# Minibinder variants against a DUF86 domain-containing protein

The target was a DUF86 domain-containing protein from Flavobacteriales.

Target sequence: MKHNLGNLERINHILDAIEKIEIITENISMETFNSNMEKYLSVERLLEIIGEAANHISEEVLYDEDNSTPWKLIIGLRNILSHEYFRVDSKTIYQLATKDIVPLKKEILRIKNKLENN

Starting binder sequence: GYSLEEAKEAADSFLGILRDIAPAAISEELLRDLERRIRSPLLSPSQKELVADQIAQLRVIIAEQKAREAAQ

Backbone model:
């Protein structure tokens, strides 16, 4: 069974994408973000990468404990971004990137630690 | 991890995006995924309640999306 090695690889891809989003959005105002197409398109691509990587992690790893992480919705965002990226406004991307990413990072670090210590 | 409140807030934000811009077909794919998820023996009771709420909201969204598409 190889899903732990592949799962950890995908977990690391998610963490890497989150950290890049944090760099892009560090101390940035909504107005500056909205006016910078390079930044909001990069963040959209990073959010898509997060959903794609999550889609390849086994459910037993993602739902290993009683937690409320909305993994199916996070994965579903990938599908929206791959088909409708131009319809997701930059204010919404900003909120996802600066607010909703915070609890996601906490959960990814928890899962990573669990996988590495088991 | 996500608290129940954090998860509800994120789900509401995501479902709002979906309602506004997604084709009904994309929303239906997500619905099928959630319907499989709620049947998983790995779900805790609190996770089942959260997924059930997402399913209920998504069904309403799909009906709205289909009505909008039929009017085009």
């Amino acid at each position: 069974m190889k899903h732990n090695l592949g799962n950890l690889e995908r977990i690391n891809h998610i963490l890497d994408a989150i950290e890049k989003i944090e760099i892009i959005t560090e101390n940035i105002s909504m107005e500056t973000f909205n006016s910078n197409m390079e930044k909001y398109l990069s963040v959209e691509r990073l959010l898509e990468i997060i959903g794609e990587a999550a889609n390849h992690i086994s459910e037993e790893v993602l739902y290993d404990e009683d937690n409320s992480t909305p993994w199916k919705l996070i994965i579903g965002l990938r599908n929206i971004l791959s088909h409708e990226y131009f319809r997701v406004d930059s204010k919404t991307i900003y909120q996802l990137a600066t607010k909703d990413i915070v609890p996601l990072k906490k959960e990814i670090l928890r899962i990573k630690n669990k996988l590495e210590n088991n | 991890g996500y608290s129940l409140e954090e998860a509800k807030e994120a789900a509401d934000s995501f479902l709002g995006i979906l309602r506004d811009i997604a084709p009904a077909a994309i929303s239906e794919e997500l619905l099928r995924d959630l319907e499989r998820r709620i049947r998983s023996p790995l779900l805790s009771p609190s996770q089942k309640e959260l997924v059930a709420d997402q399913i209920a909201q998504l069904r309403v969204i799909i009906a709205e999306q289909k009505a909008r598409e039929a009017a085009q």

Nothing here was measured experimentally; all structures and binding effects are computational predictions.

## 1. A22->S and Q47->M

The variant with binder substitutions A22->S and Q47->M came out far behind the starting design, which remained the template. Binder Q47, in helix 3, had hydrogen-bonded to the backbone of target E65 and N67, while loop residue A22 had only grazed target I80. The variant could not be placed reliably on the target. Methionine lacks the amide that made those bonds, a plausible cost, although the serine may also have mattered.

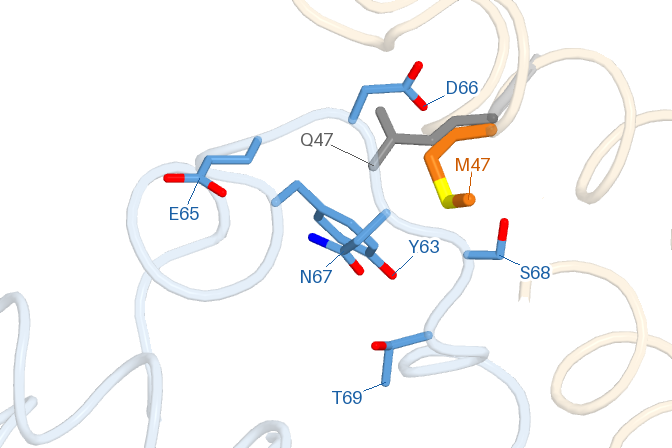
Q47->M overlaid on the template's pose, with the old side chain gray, the new one orange and target residues, including E65, D66 and N67, blue. Dashes in these pictures mark polar contacts in a single prediction; a bond that most other predictions lack is treated as absent in the text.

## 2. S13->V and S46->R

Pairing S13->V with S46->R was strongly disfavored by the calculation. In the template, S13 of helix 1 lay at the fringe of target Q95 and D100, and S46 of helix 3 hydrogen-bonded to target D66. No dependable pose emerged for the variant. Arginine complements aspartate in charge but may have been too long to replace a close serine bond; its effect could not be separated from the valine's.

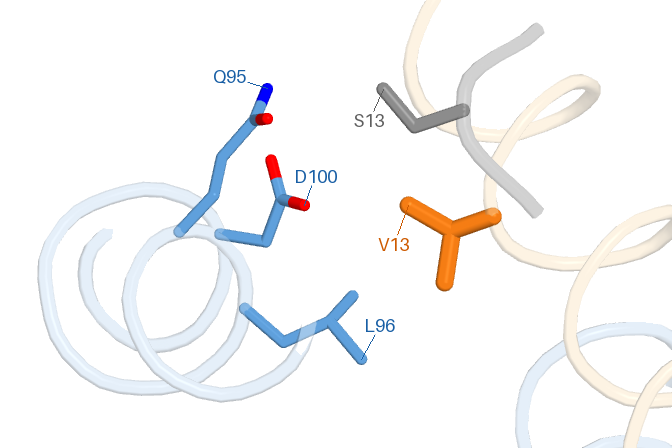
S13->V superimposed on the template's pose, with target Q95, L96 and D100.

## 3. L30->M and Q47->E

With L30->M and Q47->E, the prediction was essentially level, and the template stayed. In helix 2, M30 kept the leucine's contact with target L73 and added G76. Binder E47 still rested against target N67 but made no backbone hydrogen bonds, as might be expected of a side chain with no donor. Elsewhere, binder F14 changed partners, L15 reached target L73, and E29 lost its bond to target N79. Gains and losses may have cancelled.

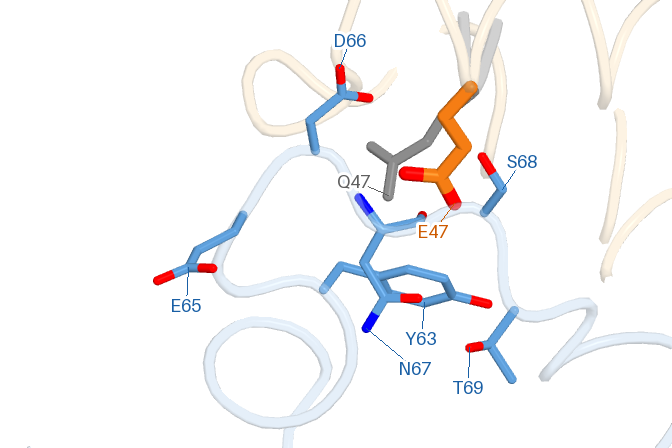
Q47->E among target residues including E65, D66 and N67.

## 4. A11->I and S44->N

A11->I together with S44->N fell far behind the template. A11, in helix 1, had made marginal contact with target L73, and loop residue S44 had hydrogen-bonded to target D66. The modelled complex was too uncertain to show new contacts. A branched isoleucine could have crowded the interface, or the longer asparagine could have misplaced the bond.

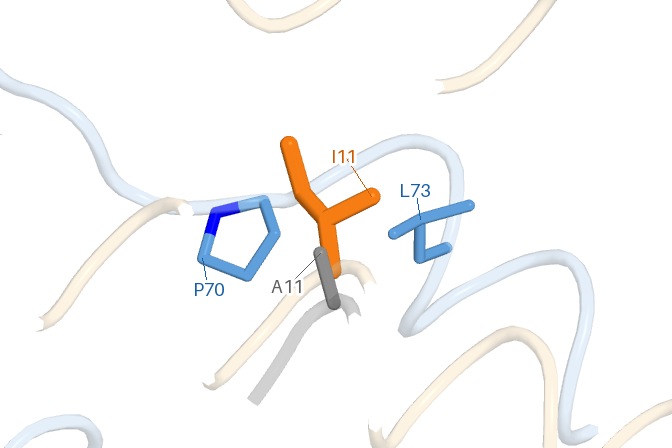
A11->I laid onto the template's pose, beside target P70 and L73.

## 5. E9->V and L15->V

The calculation disfavored E9->V with L15->V, both in helix 1. Binder E9 had only brushed target K99, L15 had no consistent partner, and the variant had no trustworthy pose, so contacts did not explain the result. Valine is a poorer helix former than either original residue, and two of them may have destabilized the helix.

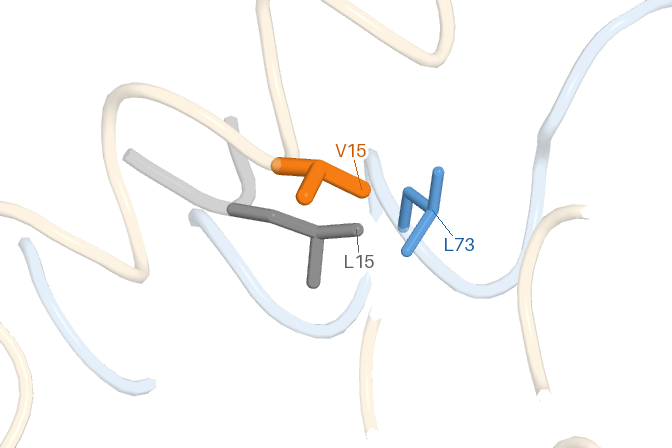
L15->V shown with target L73.

## 6. S13->H and R37->H

S13->H and R37->H came out ahead in the prediction, and both entered the template. Where the serine had scarcely reached the target, H13 lay against target Q95 and hydrogen-bonded to D100. In helix 2, H37 retained the arginine's contacts with target Y63 and K72. Packing along helix 1 also shifted, bringing binder A10 and F14 onto target P70.

The new bond was a plausible source of the gain, but so was removing a positive charge beside target K72. Neither substitution was tried alone.

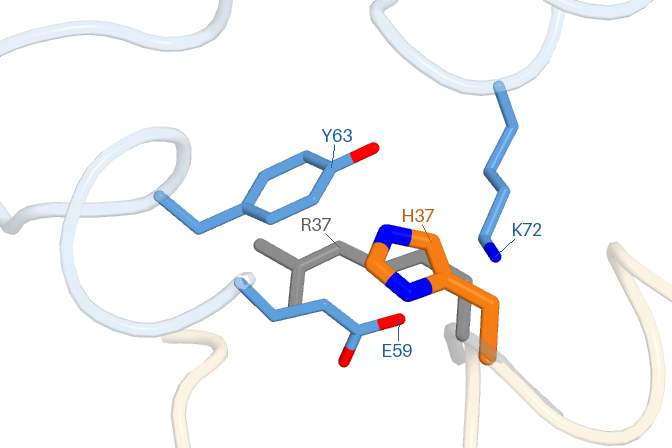
R37->H with target E59, Y63 and K72.

## 7. Y2->L and E29->D

A variant carrying Y2->L and E29->D was heavily disfavored. Y2, in the binder's N-terminal loop, had spread across target T69, P70, P103 and E107, and E29 in helix 2 had hydrogen-bonded to target N79. The variant's placement was unresolved. Because the E29 bond had disappeared without net cost in variant 3, loss of the broad aromatic ring seemed the likelier cause.

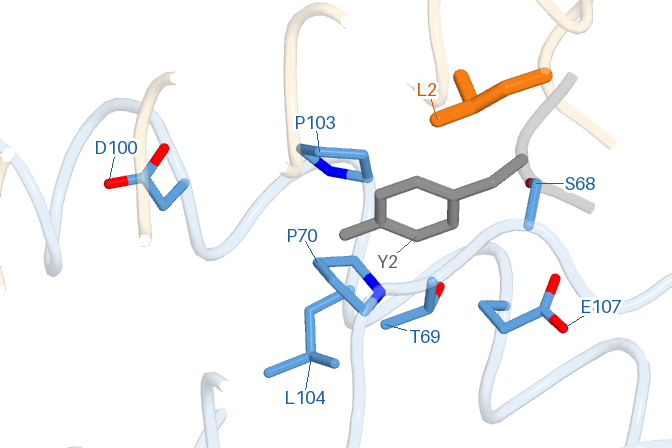
Y2->L with surrounding target residues, including T69, P70, P103 and E107.

## 8. L42->V and K66->R

L42->V plus K66->R made no appreciable difference to the prediction, and neither was kept. Binder loop residue L42 had contacted target E59 and E60; the shorter valine reached only E60, while binder S40 gained a hydrogen bond to target E59, perhaps in compensation. Binder position 66, in helix 3, had no persistent target contact as either lysine or arginine.

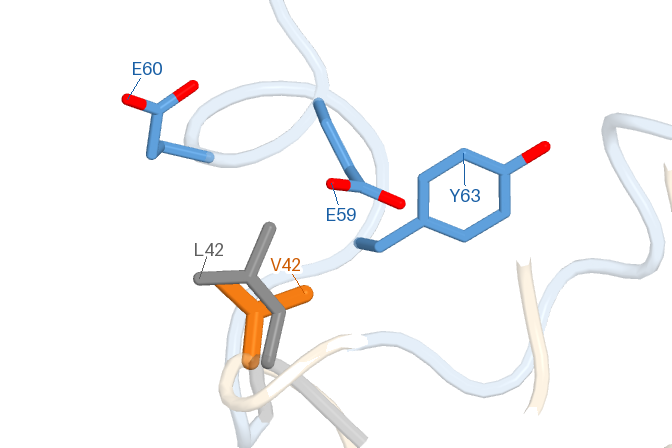
L42->V next to target E59, E60 and Y63.

## 9. L43->F and L50->S

Introducing L43->F and L50->S put the variant behind the template. Loop residue F43 leaned on target Y63 as the leucine had, gaining no partner. In helix 3, S50 gave up a faint contact with target S68. Binder I26 also lost target N79, and L42 lost target E59. The larger ring may have displaced its loop, or the serine may have weakened the binder's own helical packing.

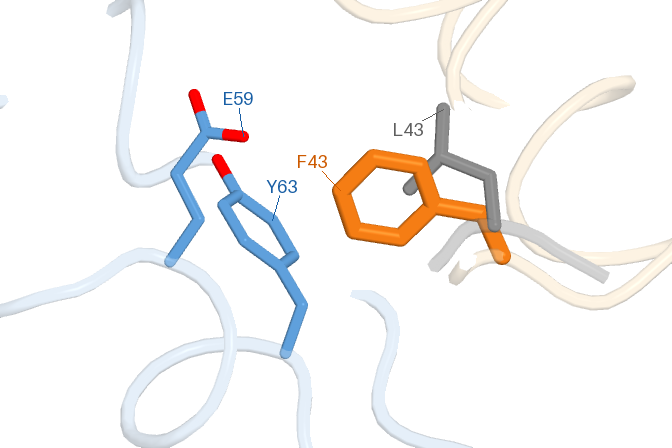
L43->F alongside target E59 and Y63.

## 10. A22->L and L34->R

The combination of A22->L and L34->R trailed by a wide margin. In the template, A22 sat against target I80, and L34 of helix 2 against target K72. The calculation found no convincing arrangement for the variant. Arginine beside a lysine would be expected to bring repulsion, and leucine might not have fitted the alanine's space; either could have been responsible.

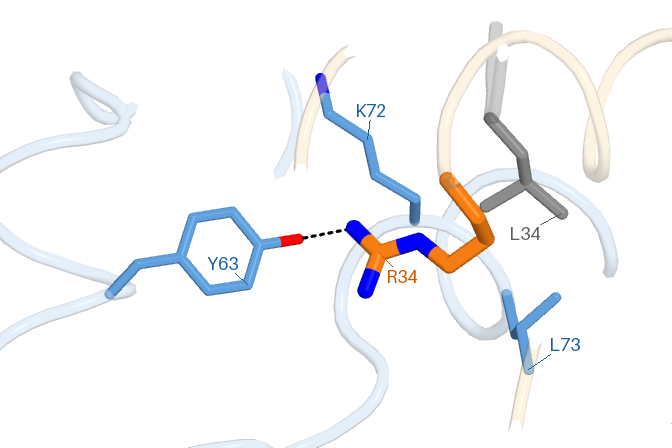
L34->R with target Y63, K72 and L73.

## 11. F14->L and I21->F

F14->L with I21->F, both in helix 1, was strongly favored by the calculation and became the template. F14 had touched target P70, L73, I74, L77, L96 and D100, whereas L14 kept only L73 and I74. Binder F21 retained target V88 and exchanged I80 for T92. Contacts from binder P23 to target E84 and from binder E29 to target N79 disappeared.

The contacts alone did not explain so large a gain. Possibly the smaller residue at 14 and the ring at 21 let the helix settle with less strain on this largely hydrophobic surface, but their shares remained unknown.

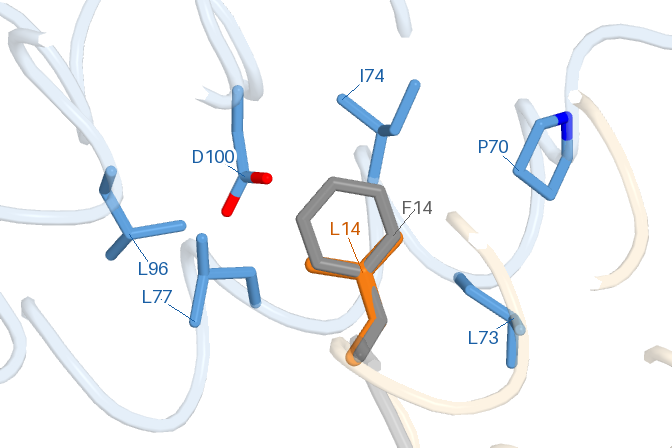
F14->L amid target P70, L73, I74, L77, L96 and D100.

## 12. H13->K

On its own, H13->K came out behind, so histidine was retained. The hydrogen bond from binder H13 to target D100 gave way to packing and a salt bridge with the same residue. A flexible lysine is costly to immobilize and partly desolvate, which may have outweighed the attraction between the charges.

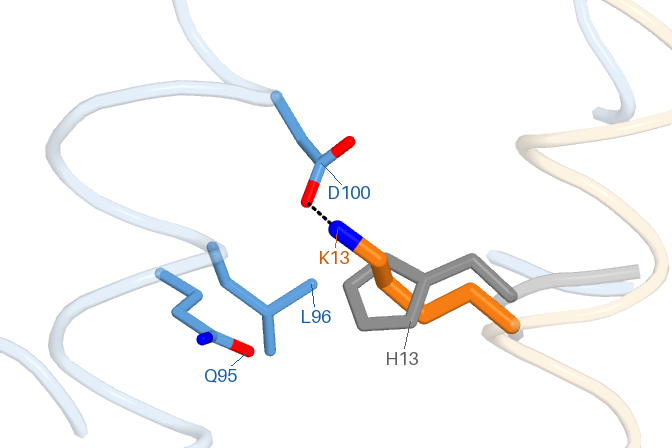
H13->K near target Q95, L96 and D100.

## 13. S3->D and Q47->M

The prediction placed S3->D with Q47->M far behind the template. Binder loop residue S3 had skimmed target S68, and Q47 had bonded to the backbone of target D64 and N67. As in variant 1, no reliable pose was obtained, which cast suspicion on the shared methionine without isolating it. Glutamate had been tolerated in variant 3 without those bonds, so polarity at this position may have mattered more than the bonds themselves.

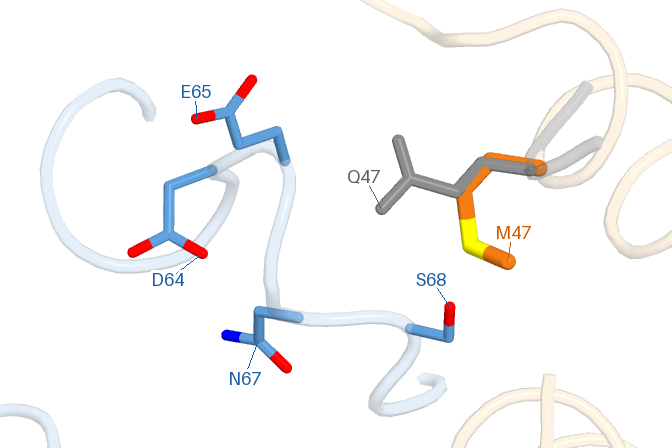
Q47->M overlaid on the template's pose, with target D64, E65, N67 and S68.

## 14. A7->T and Q54->Y

A7->T and Q54->Y were together disfavored by a large margin. A7, in helix 1, had nestled against target S68, and Q54, in helix 3, against target L73. The variant's position on the target was uncertain. Both substitutions added bulk at existing contacts, suggesting crowding at one site or both.

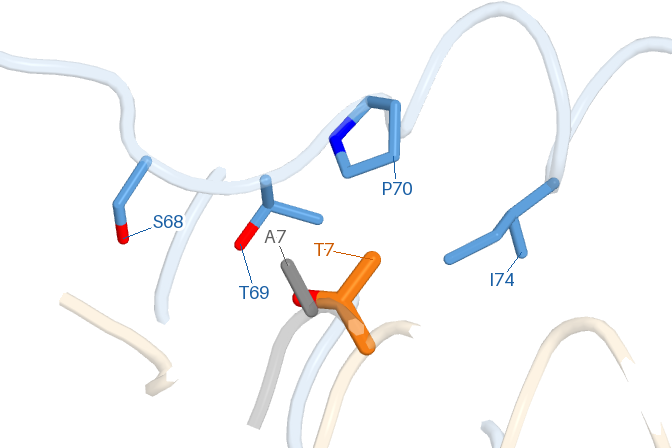
A7->T superimposed on the template's pose, with target S68, T69, P70 and I74.

## 15. A7->N

The single substitution A7->N was disfavored by the calculation. N7 kept the alanine's contact with target S68 and added a hydrogen bond to its backbone, and binder E29 regained its bond to target N79. Binder A10, however, lost contact with target P70. The larger side chain may have propped helix 1 away from the target loop, costing more than the bonds returned.

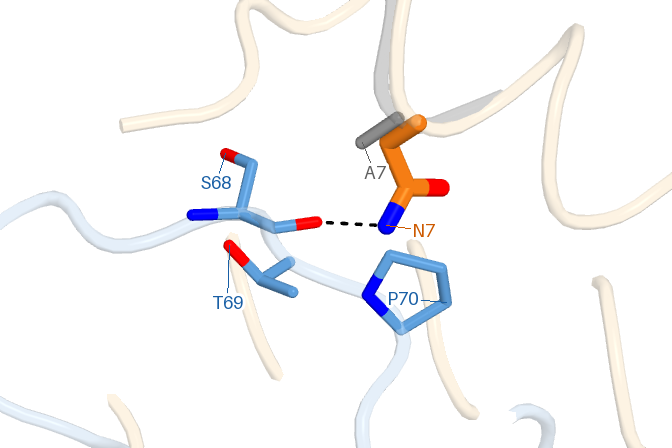
A7->N beside target S68, T69 and P70.

## 16. L18->F

L18->F came out ahead and was carried into the template. The leucine, in helix 1, had reached only target I80, while the phenylalanine covered G76, L77 and I80. Here the gain belonged to a single substitution. Glycine leaves a shallow hollow on a helix surface, and the flat ring probably filled the one at target G76, between hydrophobic neighbors.

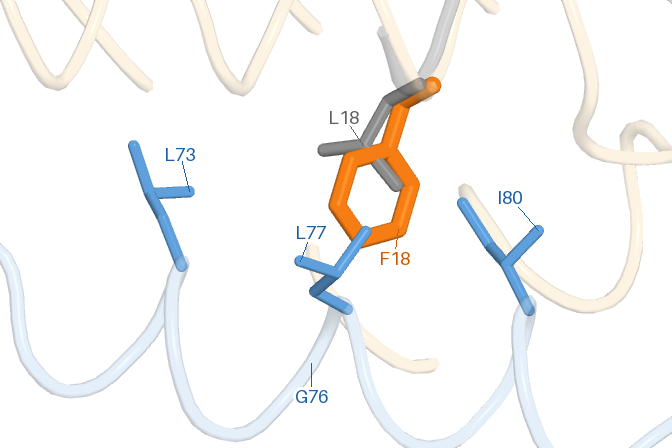
L18->F with target L73, G76, L77 and I80.

## 17. L4->Y

The L4->Y variant ran about even with the template, which was left unchanged. L4, early in helix 1, had made only glancing contact with target S68, and the tyrosine found no lasting partner. This was consistent with a peripheral position that contributed little to the interface.

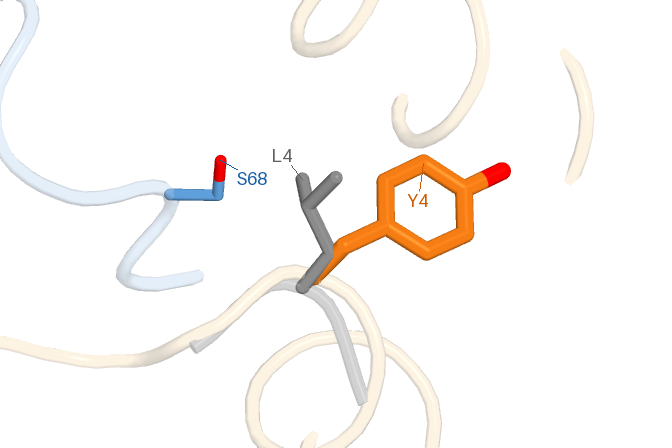
L4->Y shown with target S68.

## 18. L4->Y and A7->G

Combining L4->Y with A7->G was favored by the calculation, and both were kept. Y4 remained marginal to target S68, and G7 only grazed target S68 and P70, where alanine had pressed on S68. Elsewhere, binder S44 and S46 gained hydrogen bonds to target D66, and L50 settled against target S68.

Since L4->Y alone had been neutral, the glycine probably made the difference, though it may have needed the tyrosine. Removing a methyl group may have let the binder sit closer to the target loop, in keeping with the results for threonine and asparagine.

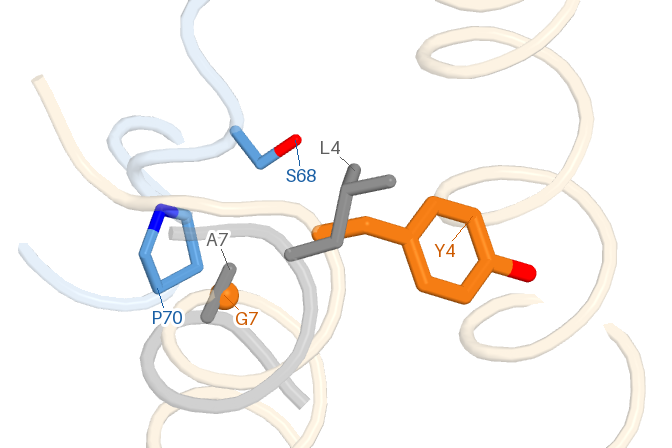
A7->G and L4->Y with target S68 and P70.

## The resulting design

Variant 18 was the best overall and came out far ahead of the start in the prediction. It carried L4->Y, A7->G, S13->H, F14->L, L18->F, I21->F and R37->H.

Final binder sequence: GYSYEEGKEAADHLLGIFRDFAPAAISEELLRDLERHIRSPLLSPSQKELVADQIAQLRVIIAEQKAREAAQ

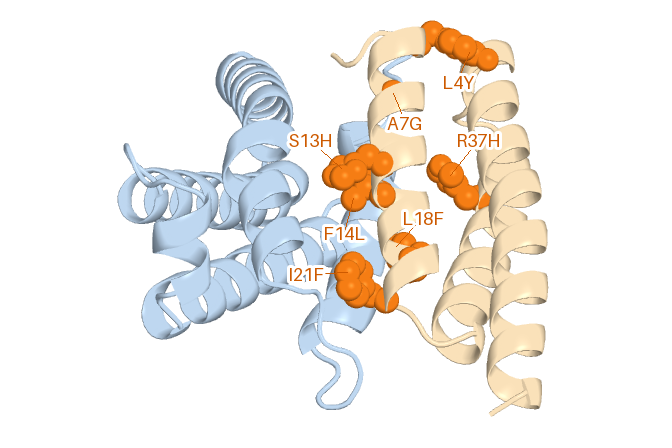
The whole final complex, with the target pale blue, the binder pale orange and side chains that differ from the start as orange spheres.

## What the predictions favored

The predictions favored a hydrophobic face on binder helix 1, with side chains sized to their sites: L14 on target L73 and I74, F18 over target G76, L77 and I80, and F21 against target R87, V88, D89 and T92. Of these, only F18 was supported by a single substitution. Near the binder's N-terminus, they favored keeping aromatic Y2 across target P70, P103 and their neighbors, with a minimal residue at binder position 7.

Around this face, the preferred contacts were largely polar and uncharged. Binder H13 bonded to target D100, binder S44 and S46 to target D66, and binder Q47 to the backbone of target N67. Binder L34 and H37 lay against target K72, which formed a salt bridge with binder D33.

The clearest things to avoid in the binder were lysine at 13 and asparagine at 7, each disfavored despite adding an attractive interaction. Paired substitutions also argued, less directly, against methionine at 47, arginine at 34, valines in helix 1, added bulk at 11, 22 or 54, and replacing Y2 or the serines at 44 and 46. Against this target, predicted binding appeared to depend more on how well side chains fitted than on how many contacts they made.